# Designing an antibody against head decoration protein

The target is head decoration protein: MNTLIKGTEAACGTDAAGASTFGSATVVRLVNNSATARLVTVIDEVGGSTTIGTFTLPGNKVEFVEKKPTEAIFAANAAVLGAKAGYTIS

The starting antibody Fv, numbered sequentially along each chain, is: VH: QVQLVQSGAEVKKPGSSVKVSCKASGGNFSDLRISWVRQAPGQGLEWMGGIAAFDGTTNYAQKFQGRVTITADESSAYMELSSLRSEDTAVYYCATPDPNYYIGGFDYWGQGTLVTVSS VL: DIQMTQSPSTLSASVGDRVTITCRASQNITNNLAWYQQKPGKAPNLLIYKATNLQTGVPSRFSGSGSGTEFTLTISSLQPDDLATYYCQQSNQRRTFGQGTKVEVK

Backbone model:
Amino acid sequence: MNTLIKGTEAACGTDAAGASTFGSATVVRLVNNSATARLVTVIDEVGGSTTIGTFTLPGNKVEFVEKKPTEAIFAANAAVLGAKAGYTIS
Amino acid sequence: QVQLVQSGAEVKKPGSSVKVSCKASGGNFSDLRISWVRQAPGQGLEWMGGIAAFDGTTNYAQKFQGRVTITADESSAYMELSSLRSEDTAVYYCATPDPNYYIGGFDYWGQGTLVTVSS
Amino acid sequence: DIQMTQSPSTLSASVGDRVTITCRASQNITNNLAWYQQKPGKAPNLLIYKATNLQTGVPSRFSGSGSGTEFTLTISSLQPDDLATYYCQQSNQRRTFGQGTKVEVK
């Protein structure tokens, strides 16, 4: 898989109020820059109340998350970093 | 350490708009998530909205949706409140969590900007 | 919108007293609650984050407890410097402050 990085990496917020769309990304690259597994939550909008989904991101692992542009991501700890991303076709 | 410095006090007439600035220093501005909080004289704190500087994404309290606009440039955030009424007389604060740990609360606060709305 | 209700609205206490302030959320906010202290003419100051964690530089007589819908700020032995208004704030859905609790000298 070839990854296209489209934005600057930033720490996730740790609650809905601190969640980010990562520049209205449809794909977000997440890395858990810690040894501790961290819950990642996708919600309907920044500060919103509707959980779209959750998953555990193991320590030191990378995951790519697809979402609607308006949906936002937060994590259990700011050691989870996100960047706007996409895929190349080759 | 992040420092937030706000623009000076303003006196406005009903029906007009006000734009308050919040300049950040002592850190990377693009890492900040700036919120605006107001406090009417003798009253409690009221969150108005915020902006994530790195991507420009905003959210607003429902009470202010349609009247408030929050923007940012490379070093400052701005809050504009339109259709002012006397009830909008308040001290307006900008505030942000620490960008390195983001713990949900506001670690850094500006000094406050008094906006007075009177005829 | 999540409503945050503090009690009491005003509290009179003597130096040395144990002071307890409560904050109730209208729905479950897990531990997404902060406590602030505000003195007249000054910006608020963060005391407690994530319901129970003491902010750096805050005296150990302050403590936070609770989760879900009920939260408590405790001052184990009130000092003159603690006379202020205290606010809770949820960040589980946007952000909402409680109405405040003013602590006064008896």

All structures and binding outcomes here are computed predictions, not laboratory measurements.

1. Does heavy-chain D55E with light-chain R95K impair predicted binding? Asp55 hydrogen-bonds to target Ser20 and the backbone of Phe22 and Gly23, while Arg95 rests against target Ala17. Yes, severely, and the starting antibody remains the working design. No reliable bound arrangement emerges. The longer glutamate may overshoot its partners, though either replacement could be responsible.

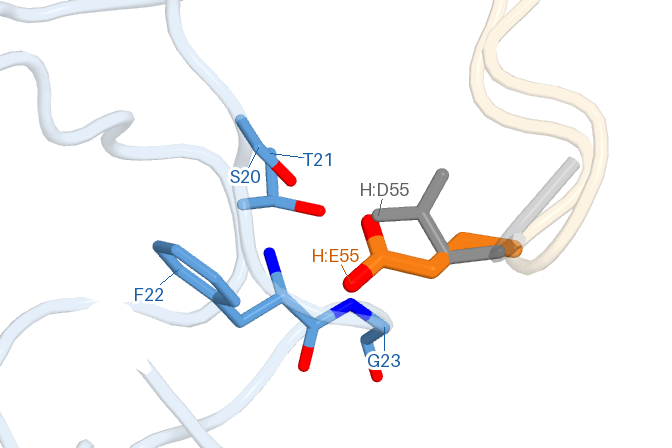
Heavy-chain D55E overlaid on the earlier pose near target Ser20 to Gly23, with the old side chain gray, the new one orange and target residues blue. Dashes in these pictures mark polar contacts in a single prediction; the description keeps to bonds found in a majority of the models.

2. Light-chain Asn92 only grazes target Ala16 and Gly48. Is it true that N92Y leaves predicted binding about equal? No, the variant fares far worse and is dropped. Its placement is uncertain, perhaps because an aromatic ring needs more room than this spot offers.

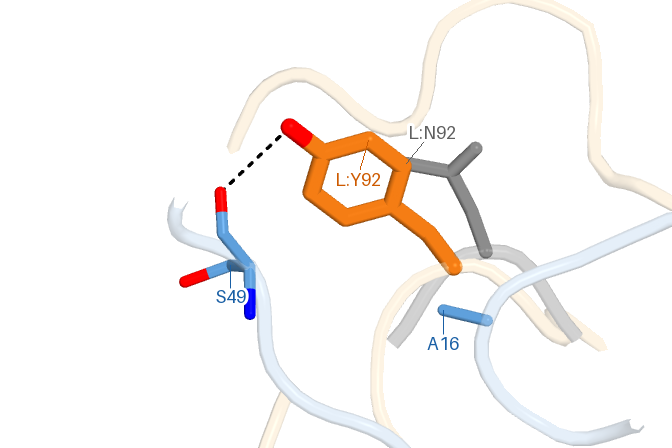
Light-chain N92Y beside target Ala16 and Ser49.

3. Is heavy-chain F54W harmful or helpful to the modelled complex? Phe54, in CDR-H2, lies against target Ala10, Ser20 and Phe22. Very harmful, so phenylalanine stays. The variant has no dependable docking position, suggesting that this patch fits a single ring better than the broader indole.

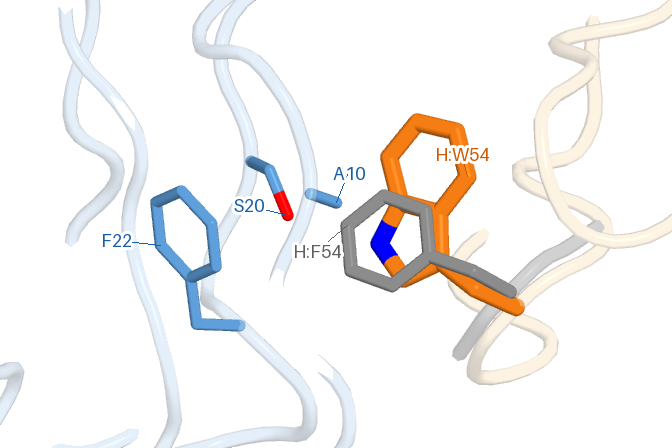
Heavy-chain F54W overlaid on the earlier pose near target Ala10, Ser20 and Phe22.

4. Can heavy-chain Y102Q be regarded as beneficial? Tyr102, in CDR-H3, covers target Gly13, Thr14 and Gly18 and hydrogen-bonds to Thr14, Asp15 and Gly18. Yes, predicted binding improves greatly, and Q102 enters the working design. Gln102 keeps the Gly13 contact and its backbone bond to Thr14, reaches target Ala78, and gives up the Asp15 and Gly18 bonds. A slimmer polar side chain may sit more comfortably against this loop.

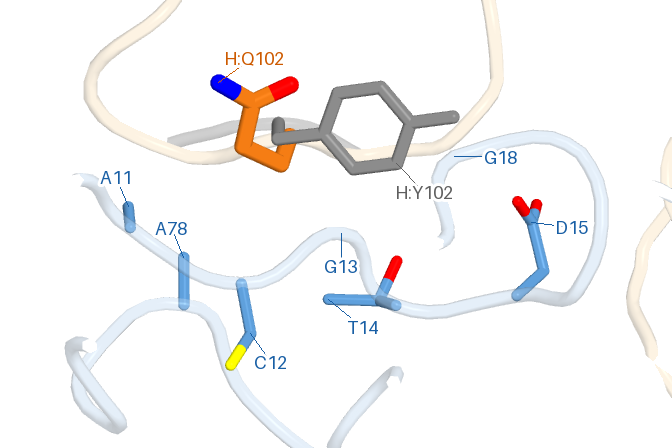
Heavy-chain Y102Q among target Ala11 to Asp15, Gly18 and Ala78.

5. Does heavy-chain P99W/G104F impair predicted binding? Pro99 brushes target Ala11, and Gly104 brushes target Thr14 and Asp15. Yes, badly, and both are discarded. No convincing complex forms. The large rings could crowd the interface, or losing proline and glycine could reshape CDR-H3.

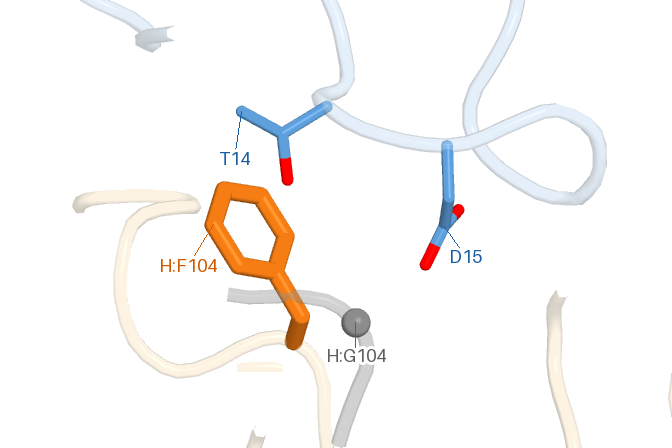
Heavy-chain G104F near target Thr14 and Asp15.

6. Light-chain Ser91 hydrogen-bonds to target Asp15 and pairs backbone to backbone with target Ala17. Should S91R bind about as well as the working design? No, it is predicted to be far worse, and serine stays. The binding geometry becomes uncertain. Although arginine complements aspartate in charge, it is probably too long for such a close approach.

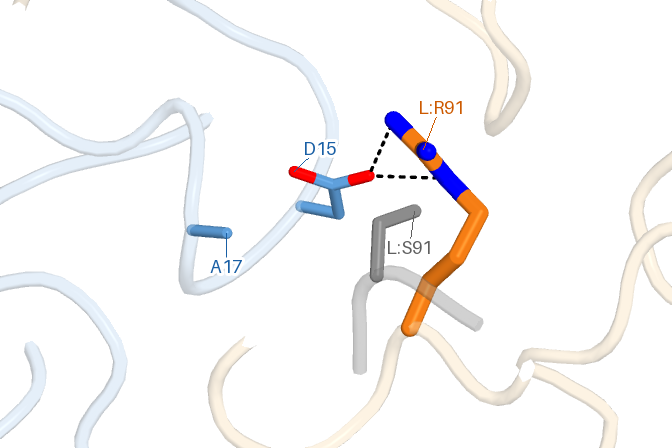
Light-chain S91R beside target Asp15 and Ala17.

7. Is heavy-chain N100T harmful or helpful? Asn100 makes only glancing contact with target Ala78. Neither: predicted binding is about the same, and the working design is unchanged. Threonine is just as peripheral, which probably explains the indifference.

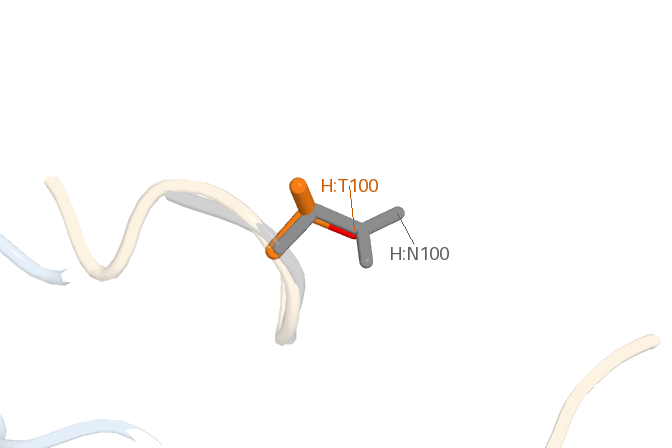
Heavy-chain N100T, with no target residue close enough to draw.

8. Does heavy-chain Y101G with light-chain Q93R benefit predicted binding? Tyr101 skims target Thr14 and Ala78, while Gln93 leans on target Ser49. No, the pair is strongly detrimental and is rejected. Gly101 remains marginal, and Arg93 only grazes target Gly47 and Ser49. Heavy-chain Gln102 loses its packing on target Gly13, and light-chain Lys50 loses a hydrogen bond to target Thr14 and its salt bridge with Asp15. A looser CDR-H3 or an awkward arginine could be the cause.

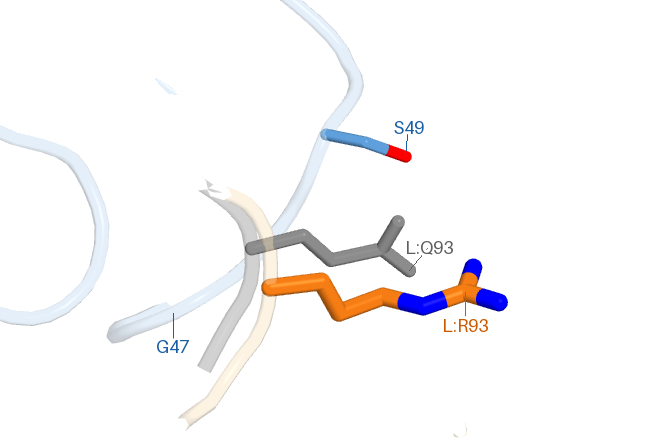
Light-chain Q93R near target Gly47 and Ser49.

9. Does heavy-chain R33K/D55S impair predicted binding? Arg33, in CDR-H1, hydrogen-bonds to the backbone of target Ala11 and Gly18, and Asp55 holds target Ser20, Phe22 and Gly23. Yes, heavily, so neither is kept. The antibody finds no reliable placement. Lysine lacks arginine's forked hydrogen-bonding tip and serine lacks aspartate's carboxylate, and either loss might matter.

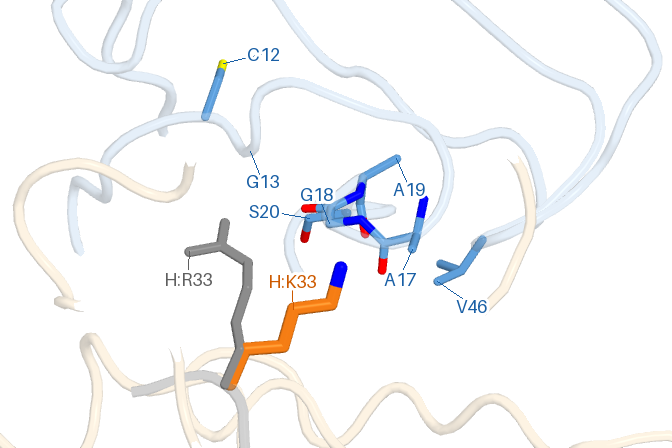
Heavy-chain R33K overlaid on the earlier pose near target Cys12, Gly13, Ala17 to Ser20 and Val46.

10. Is heavy-chain R33N about equal to the working design, whose Arg33 bonds to target Ala11 and Gly18 and packs against the latter? No, predicted binding is far worse, and arginine stays. With no trustworthy complex from this lone replacement, the likely lesson is that spanning those backbone groups takes arginine's reach and donor geometry.

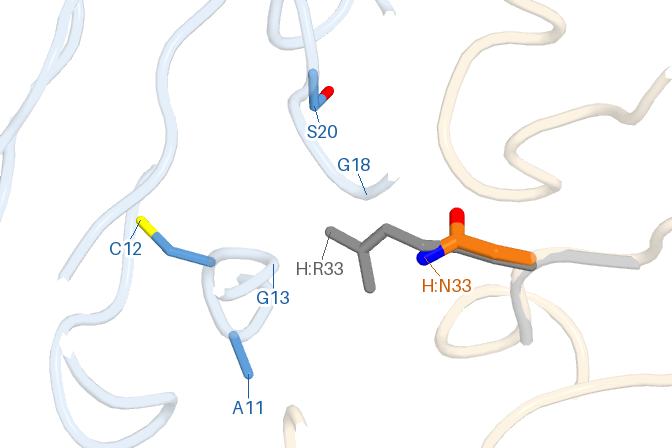
Heavy-chain R33N overlaid on the earlier pose near target Ala11 to Gly13, Gly18 and Ser20.

11. Is heavy-chain Y101Q with light-chain Q93G harmful or helpful? Tyr101 sits at the fringe of target Thr14 and Ala78, and Gln93 rests on target Ser49. Helpful: predicted binding improves, and both join the working design. Gln101 stays peripheral, while Gly93 lightly touches target Ala16, Ala17 and Gly47. These contacts do not explain the gain, though glycine might let CDR-L3 settle more easily.

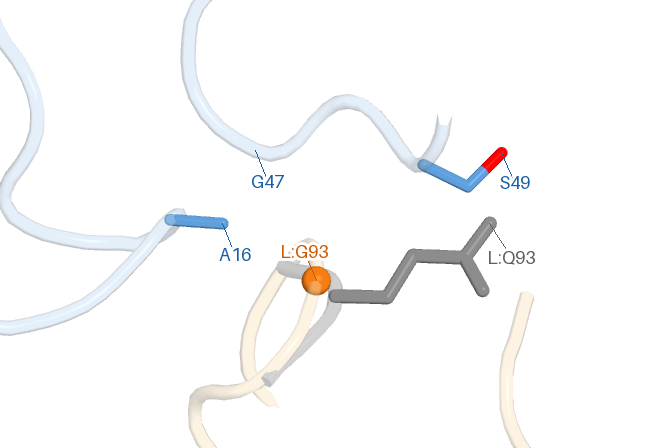
Light-chain Q93G near target Ala16, Gly47 and Ser49.

12. Can heavy-chain Q102N be considered beneficial? Gln102 contacts target Gly13 and Ala78 and bonds through its backbone to target Thr14. No, it is inconsequential for predicted binding, so glutamine stays. Asn102 keeps the Gly13 and Thr14 interactions and trades Ala78 for a hydrogen bond to the backbone of target Cys12. Either amide seems to suit the site.

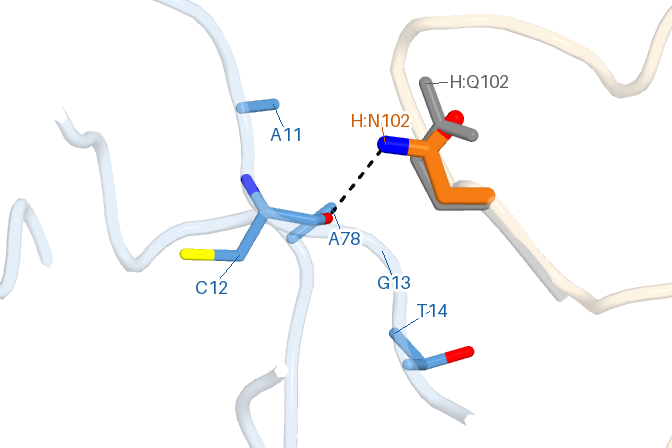
Heavy-chain Q102N beside target Ala11 to Thr14 and Ala78.

13. Does heavy-chain T57S/G104N impair predicted binding? Thr57 now only grazes target Thr21 and Gly23, and Gly104 grazes target Thr14 and Asp15. No, binding is left essentially intact, and the working design stands. Ser57 has no lasting contact, and Asn104 remains marginal. The heavy-chain Gln102 and light-chain Lys50 interactions lost in round 8 vanish here too, so their loss alone probably does not explain that earlier drop.

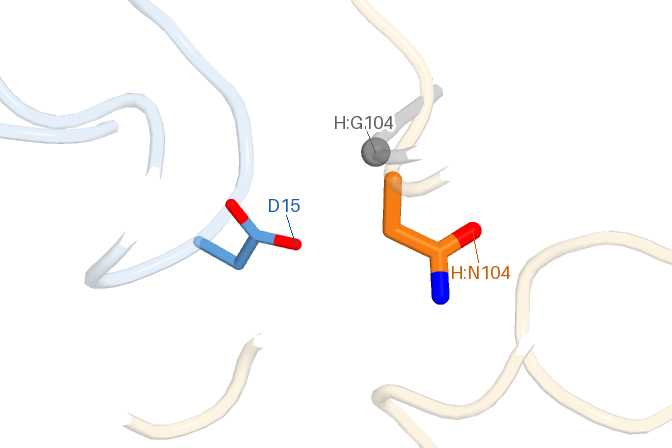
Heavy-chain G104N near target Asp15.

14. Heavy-chain Ile103 brushes target Thr14, and light-chain Gly93 brushes target Ala16, Ala17 and Gly47. Does heavy-chain I103L with light-chain G93R leave predicted binding about equal? No, it is far worse, and the pair is set aside. Leu103 still only skims Thr14, while Arg93 packs against target Ser49, so the contacts offer little explanation. Arg93 also appeared in round 8, making it a suspect, but it is never tested alone.

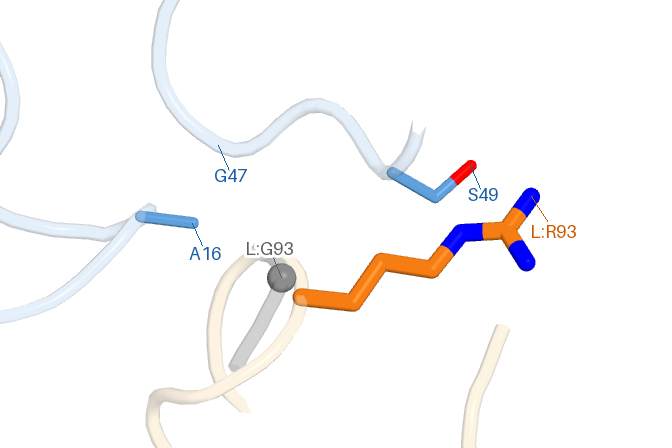
Light-chain G93R near target Ala16, Gly47 and Ser49.

15. Is light-chain S91D/N92Y harmful or helpful to the modelled complex? Ser91 bonds to target Asp15 and Ala17, and Asn92 lies at the edge of target Ala16 and Gly48. Very harmful, and neither is retained. No credible bound structure results. Asp91 could repel target Asp15, but N92Y was already damaging alone, so the aspartate's share is unknown.

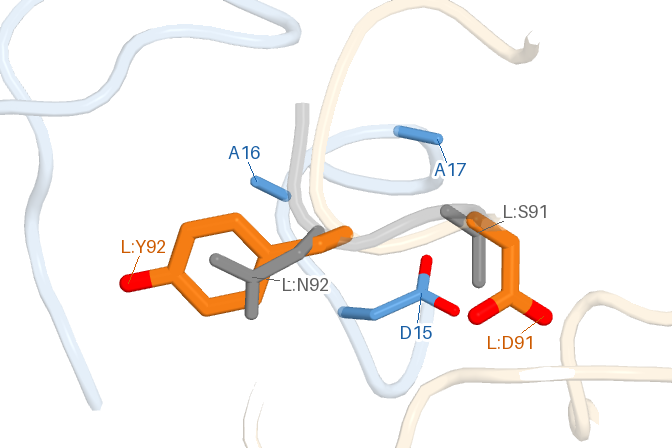
Light-chain S91D/N92Y overlaid on the earlier pose near target Asp15, Ala16 and Ala17.

16. Can heavy-chain Q101T/I103Y be regarded as beneficial? Gln101 lightly touches target Thr14 and Ala78, and Ile103 lightly touches Thr14. Yes, predicted binding improves, and both are carried forward. Thr101 stays peripheral, while Tyr103 packs against Thr14. Heavy-chain Gln102 loses its packing on target Gly13 but gains a backbone-to-backbone bond with Thr14. New hydrogen bonds also link the heavy-chain Gly104 backbone to target Asp15, and heavy-chain Asn59 to the target Val46 backbone. The pair may seat CDR-H3 more snugly, though neither replacement can take sole credit.

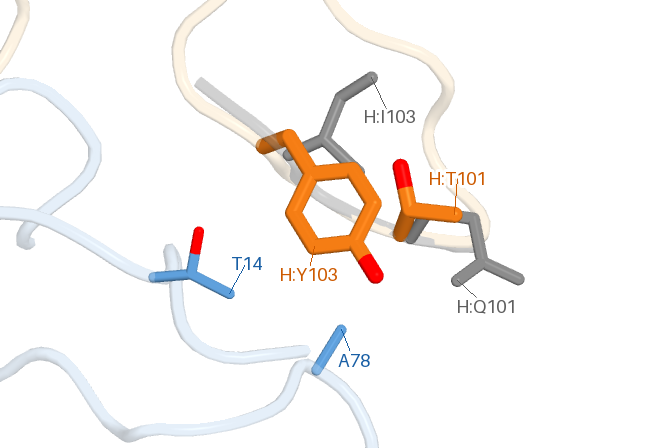
Heavy-chain Q101T/I103Y beside target Thr14 and Ala78.

The best design combines heavy-chain Y101T/Y102Q/I103Y with light-chain Q93G. It is predicted to bind far better than the start, with a confidently modelled interface.

Its sequence is: VH: QVQLVQSGAEVKKPGSSVKVSCKASGGNFSDLRISWVRQAPGQGLEWMGGIAAFDGTTNYAQKFQGRVTITADESSAYMELSSLRSEDTAVYYCATPDPNTQYGGFDYWGQGTLVTVSS VL: DIQMTQSPSTLSASVGDRVTITCRASQNITNNLAWYQQKPGKAPNLLIYKATNLQTGVPSRFSGSGSGTEFTLTISSLQPDDLATYYCQQSNGRRTFGQGTKVEVK

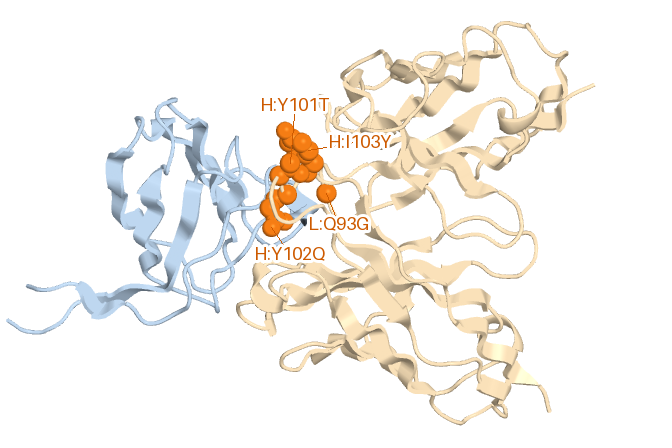
The final complex, with the target pale blue, the antibody pale orange and side chains that differ from the start as orange spheres.

The predictions favor a binder that fits closely around this target's loops and exposed backbone. On the heavy chain, that means arginine at 33 for the backbone of target Ala11 and Gly18, phenylalanine at 54 against Ala10, Ser20 and Phe22, and aspartate at 55 for Ser20 and Gly23. Around target Thr14, they favor an amide at heavy-chain 102, flanked by Thr101 and Tyr103 as a pair.

On the light chain, the favored design surrounds target Asp15 with a small hydroxyl at 91, Asn32 and the positive charge of Lys50, and it keeps glycine at 93. Light-chain Arg94 pairs with target Glu45 and heavy-chain Asn59 holds target Val46, though neither is varied here.

The predictions argue against extra bulk at heavy-chain 54 or light-chain 91 and 92, and against shortening heavy-chain Arg33. More tentatively, they disfavor arginine at light-chain 93 and large rings at heavy-chain 99 and 104 together. Modest polar replacements at heavy-chain 57, 100 and 104 appear tolerated.